Student: Which surface of the target, a DUF4180 domain-containing protein from Mycetocola, does this antibody Fv cover?

The target sequence is: MRLEEIAEHRVMVLPEIGEYVTTPDGMAELIGSLWGQSVTLVAIPRERLDPEFFRLASGVAGEFLQKLVNYRTPVAIIGDITAEVSASAPLHDFVWESNRGTQVWFEPSLDALRERLRA

The starting design is: VH: EVQLVESGGGLVQPGGSLRLSCAASGFSSLAASLNWVRQAPGKGLEWVGEILMELLTSTTHYAESVKGRFTISRDDSKNSLYLQMNSLKTEDTAVYYCARPGLWEDEDDDDSPNFNPWGQGTTVTVSS VL: DIVMTQTPLSLSVTPGQPASISCKSSQSLVDKWGFTALNWVLQKPGQSPQRLIYEVSNRSSGVPDRFSGSGSGTDFTLKISRVEAEDVGVYYCMQVLKLLTFGQGTKLEIK

Tutor: A mostly helical face. The heavy chain lies across the helix bearing Phe94, Trp96, Glu97 and Arg100, reaching the following loop and a second helix around Val69. The light chain covers a patch around Ile81 and Phe106. Binder residues carry H: or L: for heavy or light, target residues have no prefix, and numbering is sequential along each chain. All the structures and effects on binding are computed, not measured.

Student: H:Ala32 only grazes Glu97, and H:Arg100 only grazes Asp93. Does H:A32L with H:R100K help or hurt?

Tutor: Neither; predicted binding is about the same, so the starting design remains our baseline. The leucine still hardly meets Glu97, while the lysine forms a salt bridge with it that brings no evident net gain.

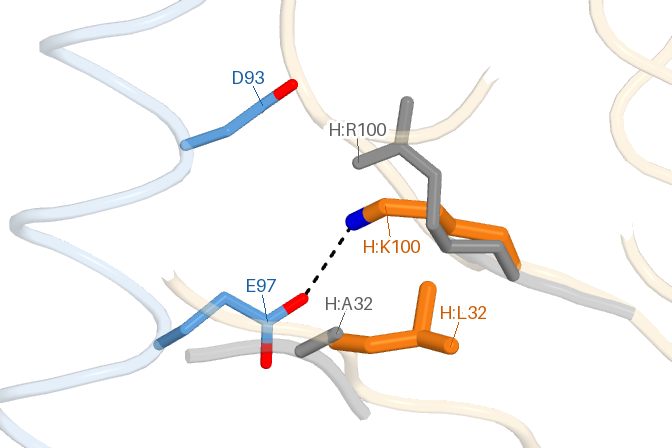
H:R100K and H:A32L near Asp93 and Glu97, with old side chains gray, new ones orange and target residues blue. Dashes in these pictures mark polar contacts in a single prediction; the description keeps to bonds found in a majority of the models.

Student: H:Leu103 rests against Trp96. Is H:L103I worth it?

Tutor: Not for binding; no change is expected, and leucine stays. Isoleucine also lies against Trp96, suggesting that the ring accepts either shape of this hydrophobic side chain.

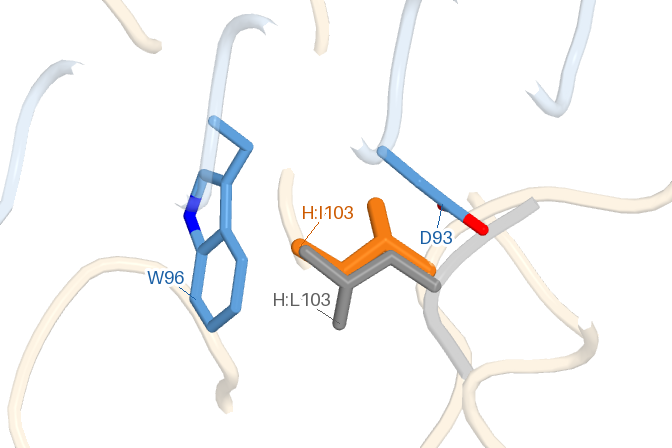
H:L103I beside Asp93 and Trp96.

Student: H:Glu50 forms a salt bridge with the target's Arg100, while the binder's own H:Arg100 brushes Asp93. Would a variant with H:E50T and H:R100H hurt the binder's grip?

Tutor: Yes, it is predicted to weaken binding, and it is dropped. No reliable bound structure emerges, so contacts cannot explain the loss or assign it to either mutation.

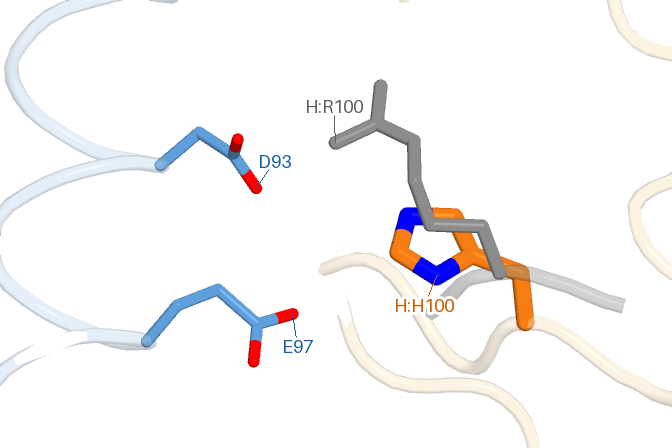
H:R100H with Asp93 and Glu97.

Student: H:Ala31 touches Phe94, and H:Ser33 hydrogen-bonds to Glu97 through both backbone and side chain. Does H:A31L with H:S33N help or hurt?

Tutor: It hurts predicted binding badly, so neither is kept. The binder's placement is uncertain. Both side chains grow and might crowd the helix, but their effects cannot be separated.

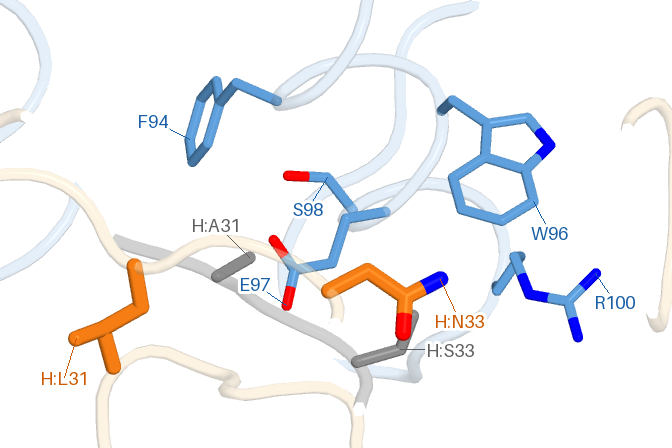
H:S33N and H:A31L near Phe94, Trp96 and Glu97.

Student: I'm thinking about H:A31V with H:E50W, changing the alanine on Phe94 and the glutamate paired with the target's Arg100. Worth it?

Tutor: Probably, yes. A gain in binding is predicted, and this variant becomes the baseline. H:Val31 reaches Glu97 as well as Phe94, and H:Trp50 lies against Arg100 in place of the salt bridge. Elsewhere, H:Pro101 leaves Trp96 and H:Asp106 loses its hydrogen bond to the Ala89 backbone. Valine may fill a small gap, and an aromatic ring can suit arginine's flat, charged end, but neither mutation can take the credit alone.

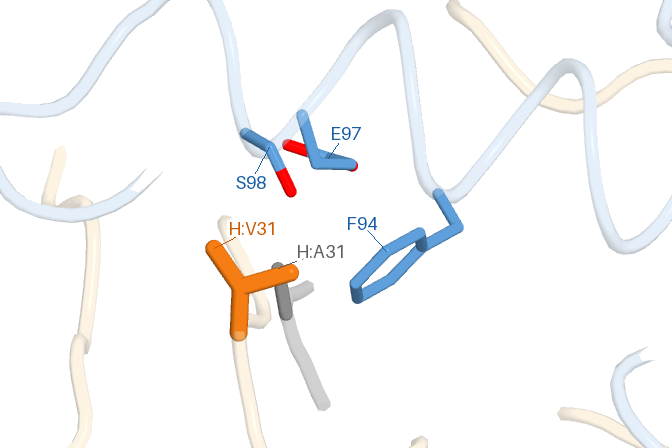
H:A31V beside Phe94, Glu97 and Ser98.

Student: H:Trp104 sits against Ala89, His92 and Trp96. Would the H:W104R variant hurt the grip?

Tutor: No, it is predicted to improve it, and the mutation joins the baseline. Arginine keeps contact with His92, hydrogen-bonds to the Val85 backbone, and bonds through its own backbone to Asp93. H:Leu103 gains contact with Asp93, although L:Phe35 loses His92. A long, flexible hydrogen-bond donor probably suits this partly polar spot better than a rigid ring.

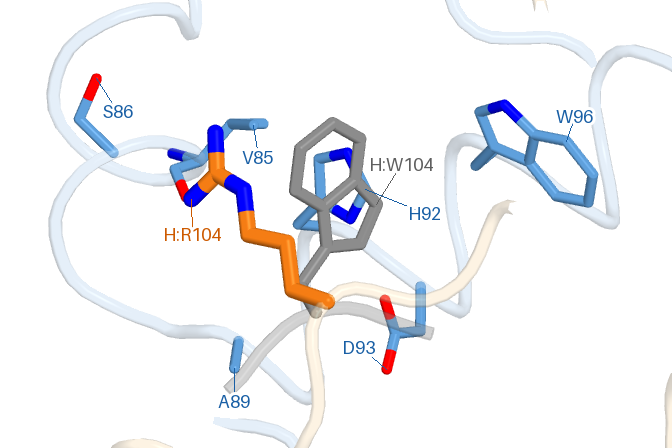
H:W104R among Val85, Ala89, His92, Asp93 and Trp96.

Student: H:Leu103 now nestles against Asp93, Trp96 and Glu97, while H:Glu105 skims Ala89 and Asp93. Does H:L103Q with H:E105D help or hurt?

Tutor: It hurts, with a large predicted loss, and the baseline stands. The glutamine scarcely reaches Asp93, the aspartate scarcely reaches Ala89, and H:Arg104 loses its backbone bond to Asp93. Losing leucine's hydrophobic cover over Trp96 is a plausible cause, though the shorter acid may contribute.

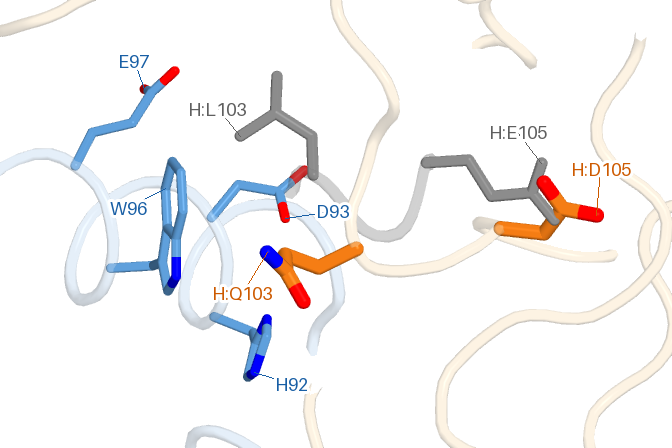
H:L103Q and H:E105D near Asp93, Trp96 and Glu97.

Student: What about H:V31F with H:E105Y? The valine contacts Phe94 and Glu97, and the glutamate is at the fringe of Ala89 and Asp93. Worth it?

Tutor: Probably not; binding is predicted to fall sharply, so both are discarded. H:Phe31 meets Phe94, Ser98 and Val104, while H:Tyr105 touches Pro90 and makes a backbone hydrogen bond to Asp93. However, H:Leu30 loses Gln66 and Phe94, and L:Leu97 loses its backbone bond to the target's Arg100. The added bulk may win contacts by displacing other residues.

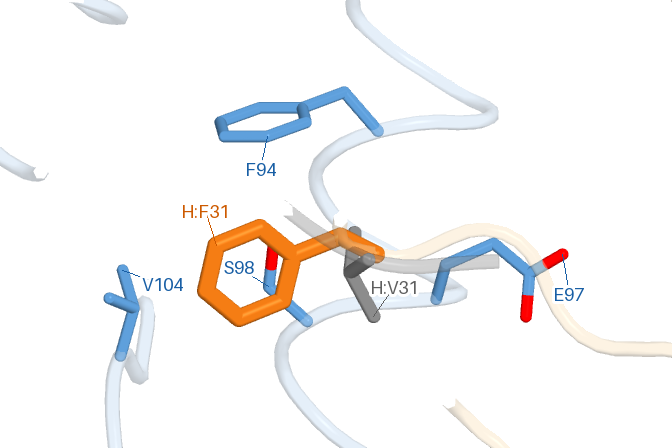
H:V31F with Phe94, Glu97, Ser98 and Val104.

Student: H:Ser33 hydrogen-bonds to Glu97, and H:Trp50 leans on the target's Arg100. Would H:S33H with H:W50R hurt the grip?

Tutor: Yes, modelled binding is much weaker, and the baseline holds. There is no dependable structure to inspect. Histidine may be too large for serine's place, and the new arginine could repel Arg100, but both ideas are inferences.

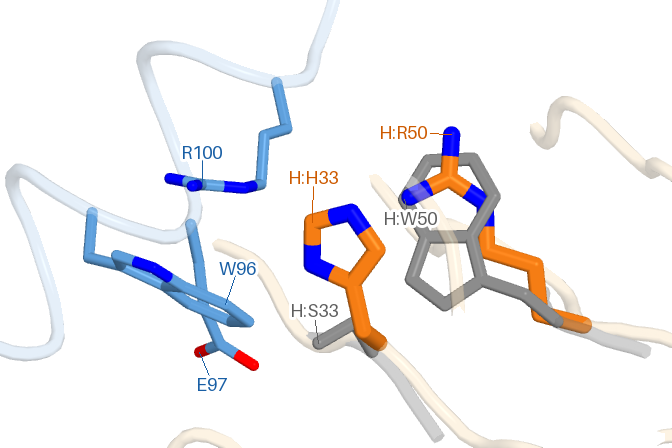
H:S33H and H:W50R near Trp96, Glu97 and Arg100.

Student: H:Leu52 also contacts the target's Arg100. H:Glu54 lies against Gly101 and Gln103, hydrogen-bonding to the Thr102 side chain and the backbones of Thr102 and Gln103. Does H:L52W with H:E54S help or hurt?

Tutor: It hurts greatly in the prediction, and neither carries forward. The binding arrangement is unresolved. Tryptophan might not fit beside Arg100, and serine might be too short to reach the loop.

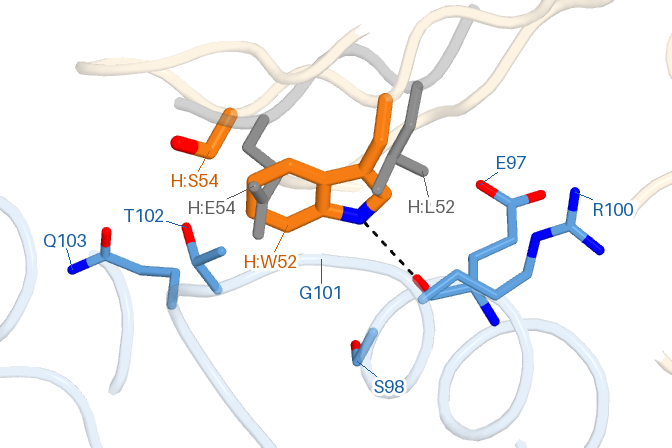
H:L52W and H:E54S beside Arg100, Gly101, Thr102 and Gln103.

Student: Is H:E54L worth it alone, replacing the glutamate bonded to Thr102 and Gln103?

Tutor: Probably not; a steep drop in binding is expected, so glutamate stays. Leucine settles against Phe94 and Val104 instead. Its neighbors shift too: H:Leu52 loses Arg100, H:Leu55 gains Leu65, and H:Leu56 trades Val69 for Gln66. A carboxylate can accept hydrogen bonds from backbone amides and a hydroxyl, and the new hydrophobic contacts apparently cannot replace those.

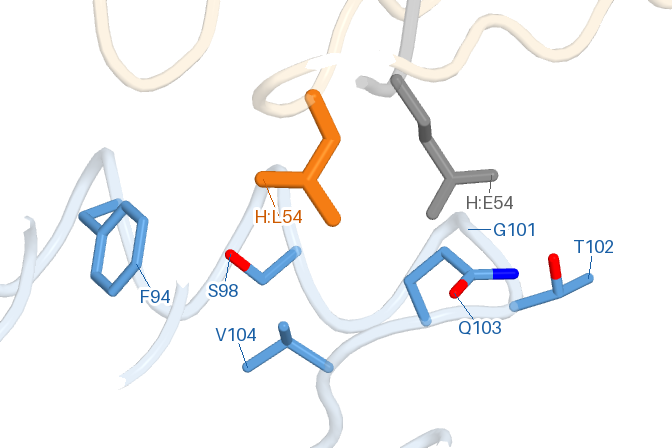
H:E54L with Phe94, Thr102, Gln103 and Val104.

Student: H:Leu56 lies against Val69 and Arg72. Would the H:L56V variant hurt the grip?

Tutor: Yes, it is predicted to weaken binding, and leucine is retained. Valine keeps Val69 and makes a backbone hydrogen bond to Gln103, but misses Arg72, while H:Leu30 loses Gln66. New contacts elsewhere with Leu65, His92 and Trp96 do not make up the difference, so leucine's longer reach may matter.

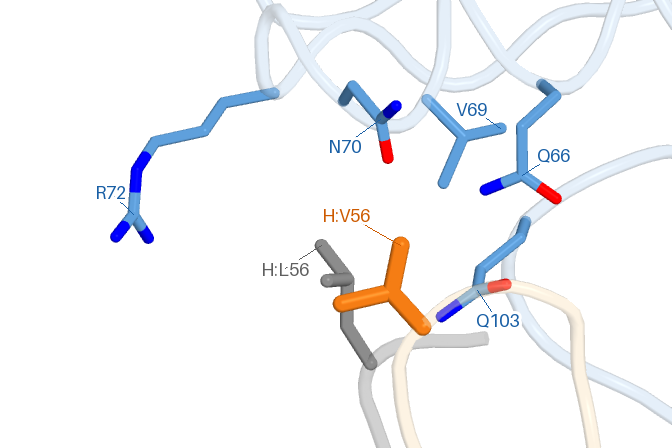
H:L56V near Val69, Arg72 and Gln103.

Student: H:Arg104 engages Val85, His92 and Asp93, while L:Trp33 is surrounded by Asp80, Ile81, Val95, Phe106, Glu107 and Pro108. Does H:R104W with L:W33F help or hurt?

Tutor: It hurts predicted binding, so the baseline is unchanged. H:Trp104 touches Ala89 and hydrogen-bonds to His92, keeping the backbone bond to Asp93 but not the bond to Val85. L:Phe33 holds the same patch except Asp80 and adds a backbone bond to Thr82. Undoing the earlier favorable mutation could explain the loss, leaving the light-chain effect unclear.

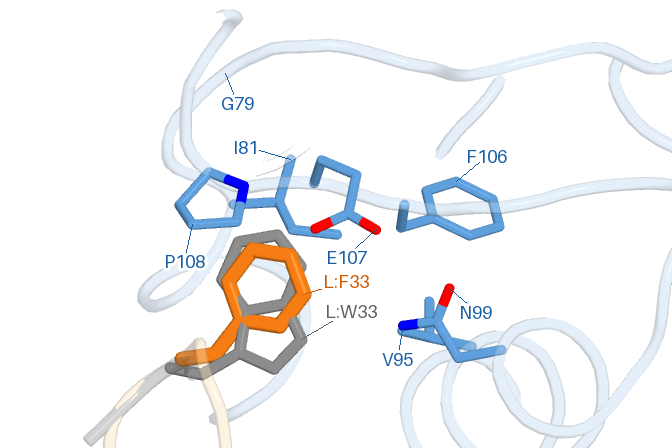
L:W33F among Ile81, Val95, Phe106, Glu107 and Pro108.

Student: I'm wondering about H:L52F alone, at the leucine touching the target's Arg100. Worth it?

Tutor: Probably not; computed binding falls a long way, and the variant is set aside. Its contacts cannot be placed with confidence. Together with the H:L52W variant, it suggests that this position lacks room for an aromatic ring, even though H:Trp50 fits against the same arginine.

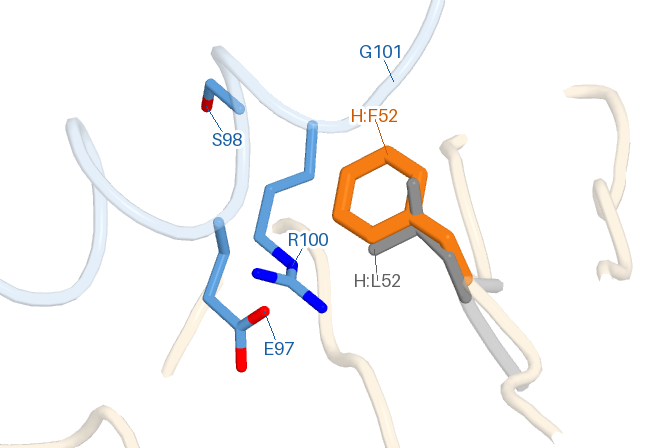
H:L52F beside Glu97, Ser98, Arg100 and Gly101.

Student: Back to H:Val31, against Phe94 and Glu97. Would H:V31F hurt the grip without H:E105Y?

Tutor: Yes, it is expected to weaken binding severely, so valine stays. The ring again meets Phe94, Ser98 and Val104, and H:Leu30 again loses Gln66 and Phe94. H:Leu56 also leaves Arg72, though the light chain gains some contacts. This mutation is enough for a large predicted loss, probably because the ring pushes its neighbor off the target.

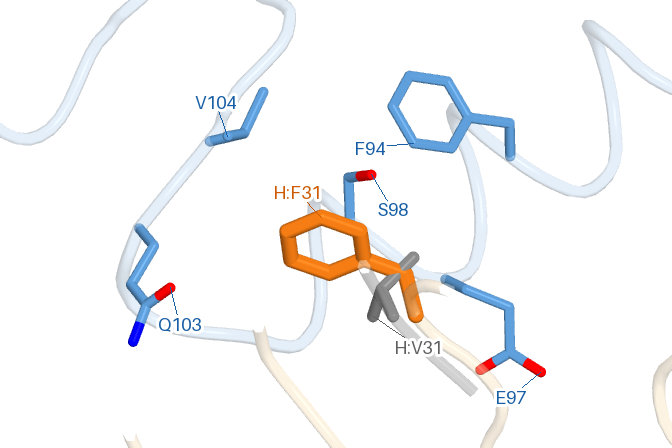
H:V31F near Phe94, Ser98, Gln103 and Val104.

Student: H:E54N puts another polar residue where glutamate bonds to Thr102 and Gln103. Does it help or hurt?

Tutor: It hurts heavily in the prediction and is not adopted. No trustworthy placement shows what asparagine touches. It is shorter and uncharged, so the loop may need glutamate's reach, its charge or both.

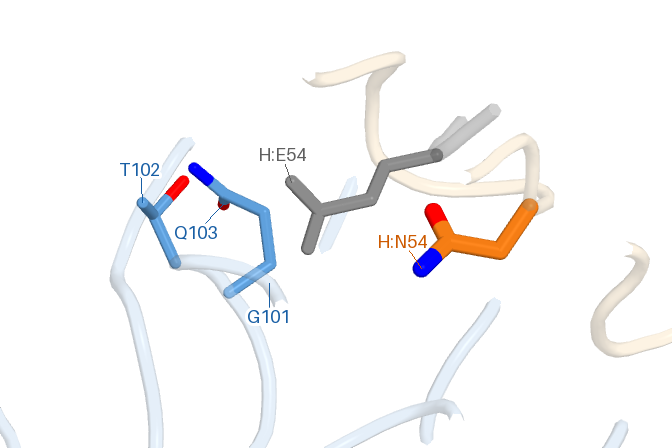
H:E54N beside Gly101, Thr102 and Gln103.

Student: In the current baseline, H:Arg100 forms a salt bridge with Glu97, and H:Leu103 covers Asp93, Trp96 and Glu97. Is H:R100W with H:L103H worth it?

Tutor: Probably not; binding is predicted to be far weaker, and neither is kept. The tryptophan hydrogen-bonds to Glu97 and the histidine to Asp93, but the salt bridge and leucine's packing are gone. Contacts shift elsewhere too, with L:Leu97 losing its bond to the target's Arg100. The new hydrogen bonds seem a poor exchange, though either mutation could be responsible.

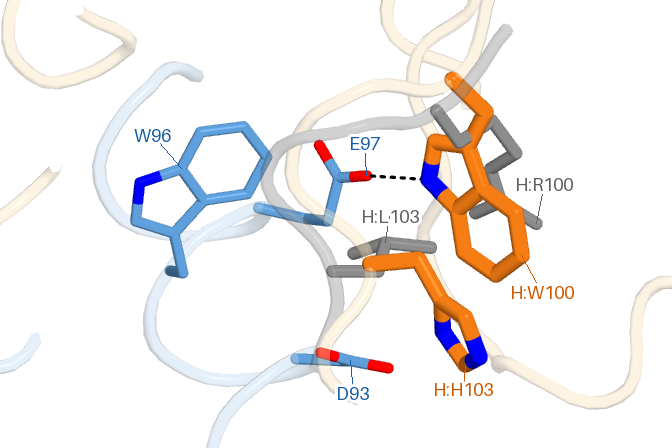
H:L103H and H:R100W with Asp93, Trp96 and Glu97.

Student: Which design comes out best overall?

Tutor: The one carrying H:A31V, H:E50W and H:W104R. Its predicted binding is far better than the starting design's, with moderate confidence in the modelled interface.

Its sequence is: VH: EVQLVESGGGLVQPGGSLRLSCAASGFSSLVASLNWVRQAPGKGLEWVGWILMELLTSTTHYAESVKGRFTISRDDSKNSLYLQMNSLKTEDTAVYYCARPGLREDEDDDDSPNFNPWGQGTTVTVSS VL: DIVMTQTPLSLSVTPGQPASISCKSSQSLVDKWGFTALNWVLQKPGQSPQRLIYEVSNRSSGVPDRFSGSGSGTDFTLKISRVEAEDVGVYYCMQVLKLLTFGQGTKLEIK

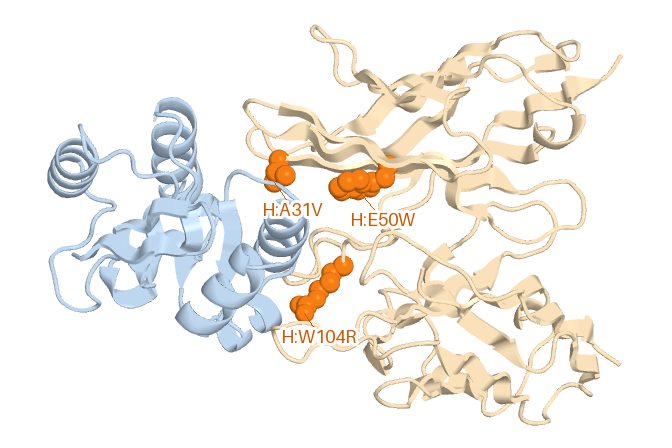
The whole final complex, with the target pale blue, the binder pale orange and the side chains changed by H:A31V, H:E50W and H:W104R as orange spheres.

Student: So what does this target want from a binder?

Tutor: The predictions favor closely fitted hydrophobic side chains around well-placed polar anchors. Single mutations give the clearest support for H:Glu54 bonding to the loop at Thr102 and Gln103, H:Arg104 reaching the Val85 backbone, H:Leu52 against Arg100, and H:Leu56 spanning Val69 and Arg72. As a pair, a compact H:Val31 on Phe94 and an aromatic H:Trp50 on Arg100 are also favored, and either leucine or isoleucine serves at H:103 over Trp96.

The best model also holds Glu97 with the small H:Ser33 and the positive H:Arg100, and fills the Ile81 and Phe106 patch with L:Trp33. Those positions change only in combination with others, so their requirements are less certain.

The predictions argue against aromatic rings at H:31 or H:52, shortening H:Leu56, and replacing H:Glu54 with a shorter neutral residue, whether polar or hydrophobic. More tentatively, they disfavor larger residues at H:33 and polar ones at H:103. On this surface, they favor added contacts that leave the existing anchors in place.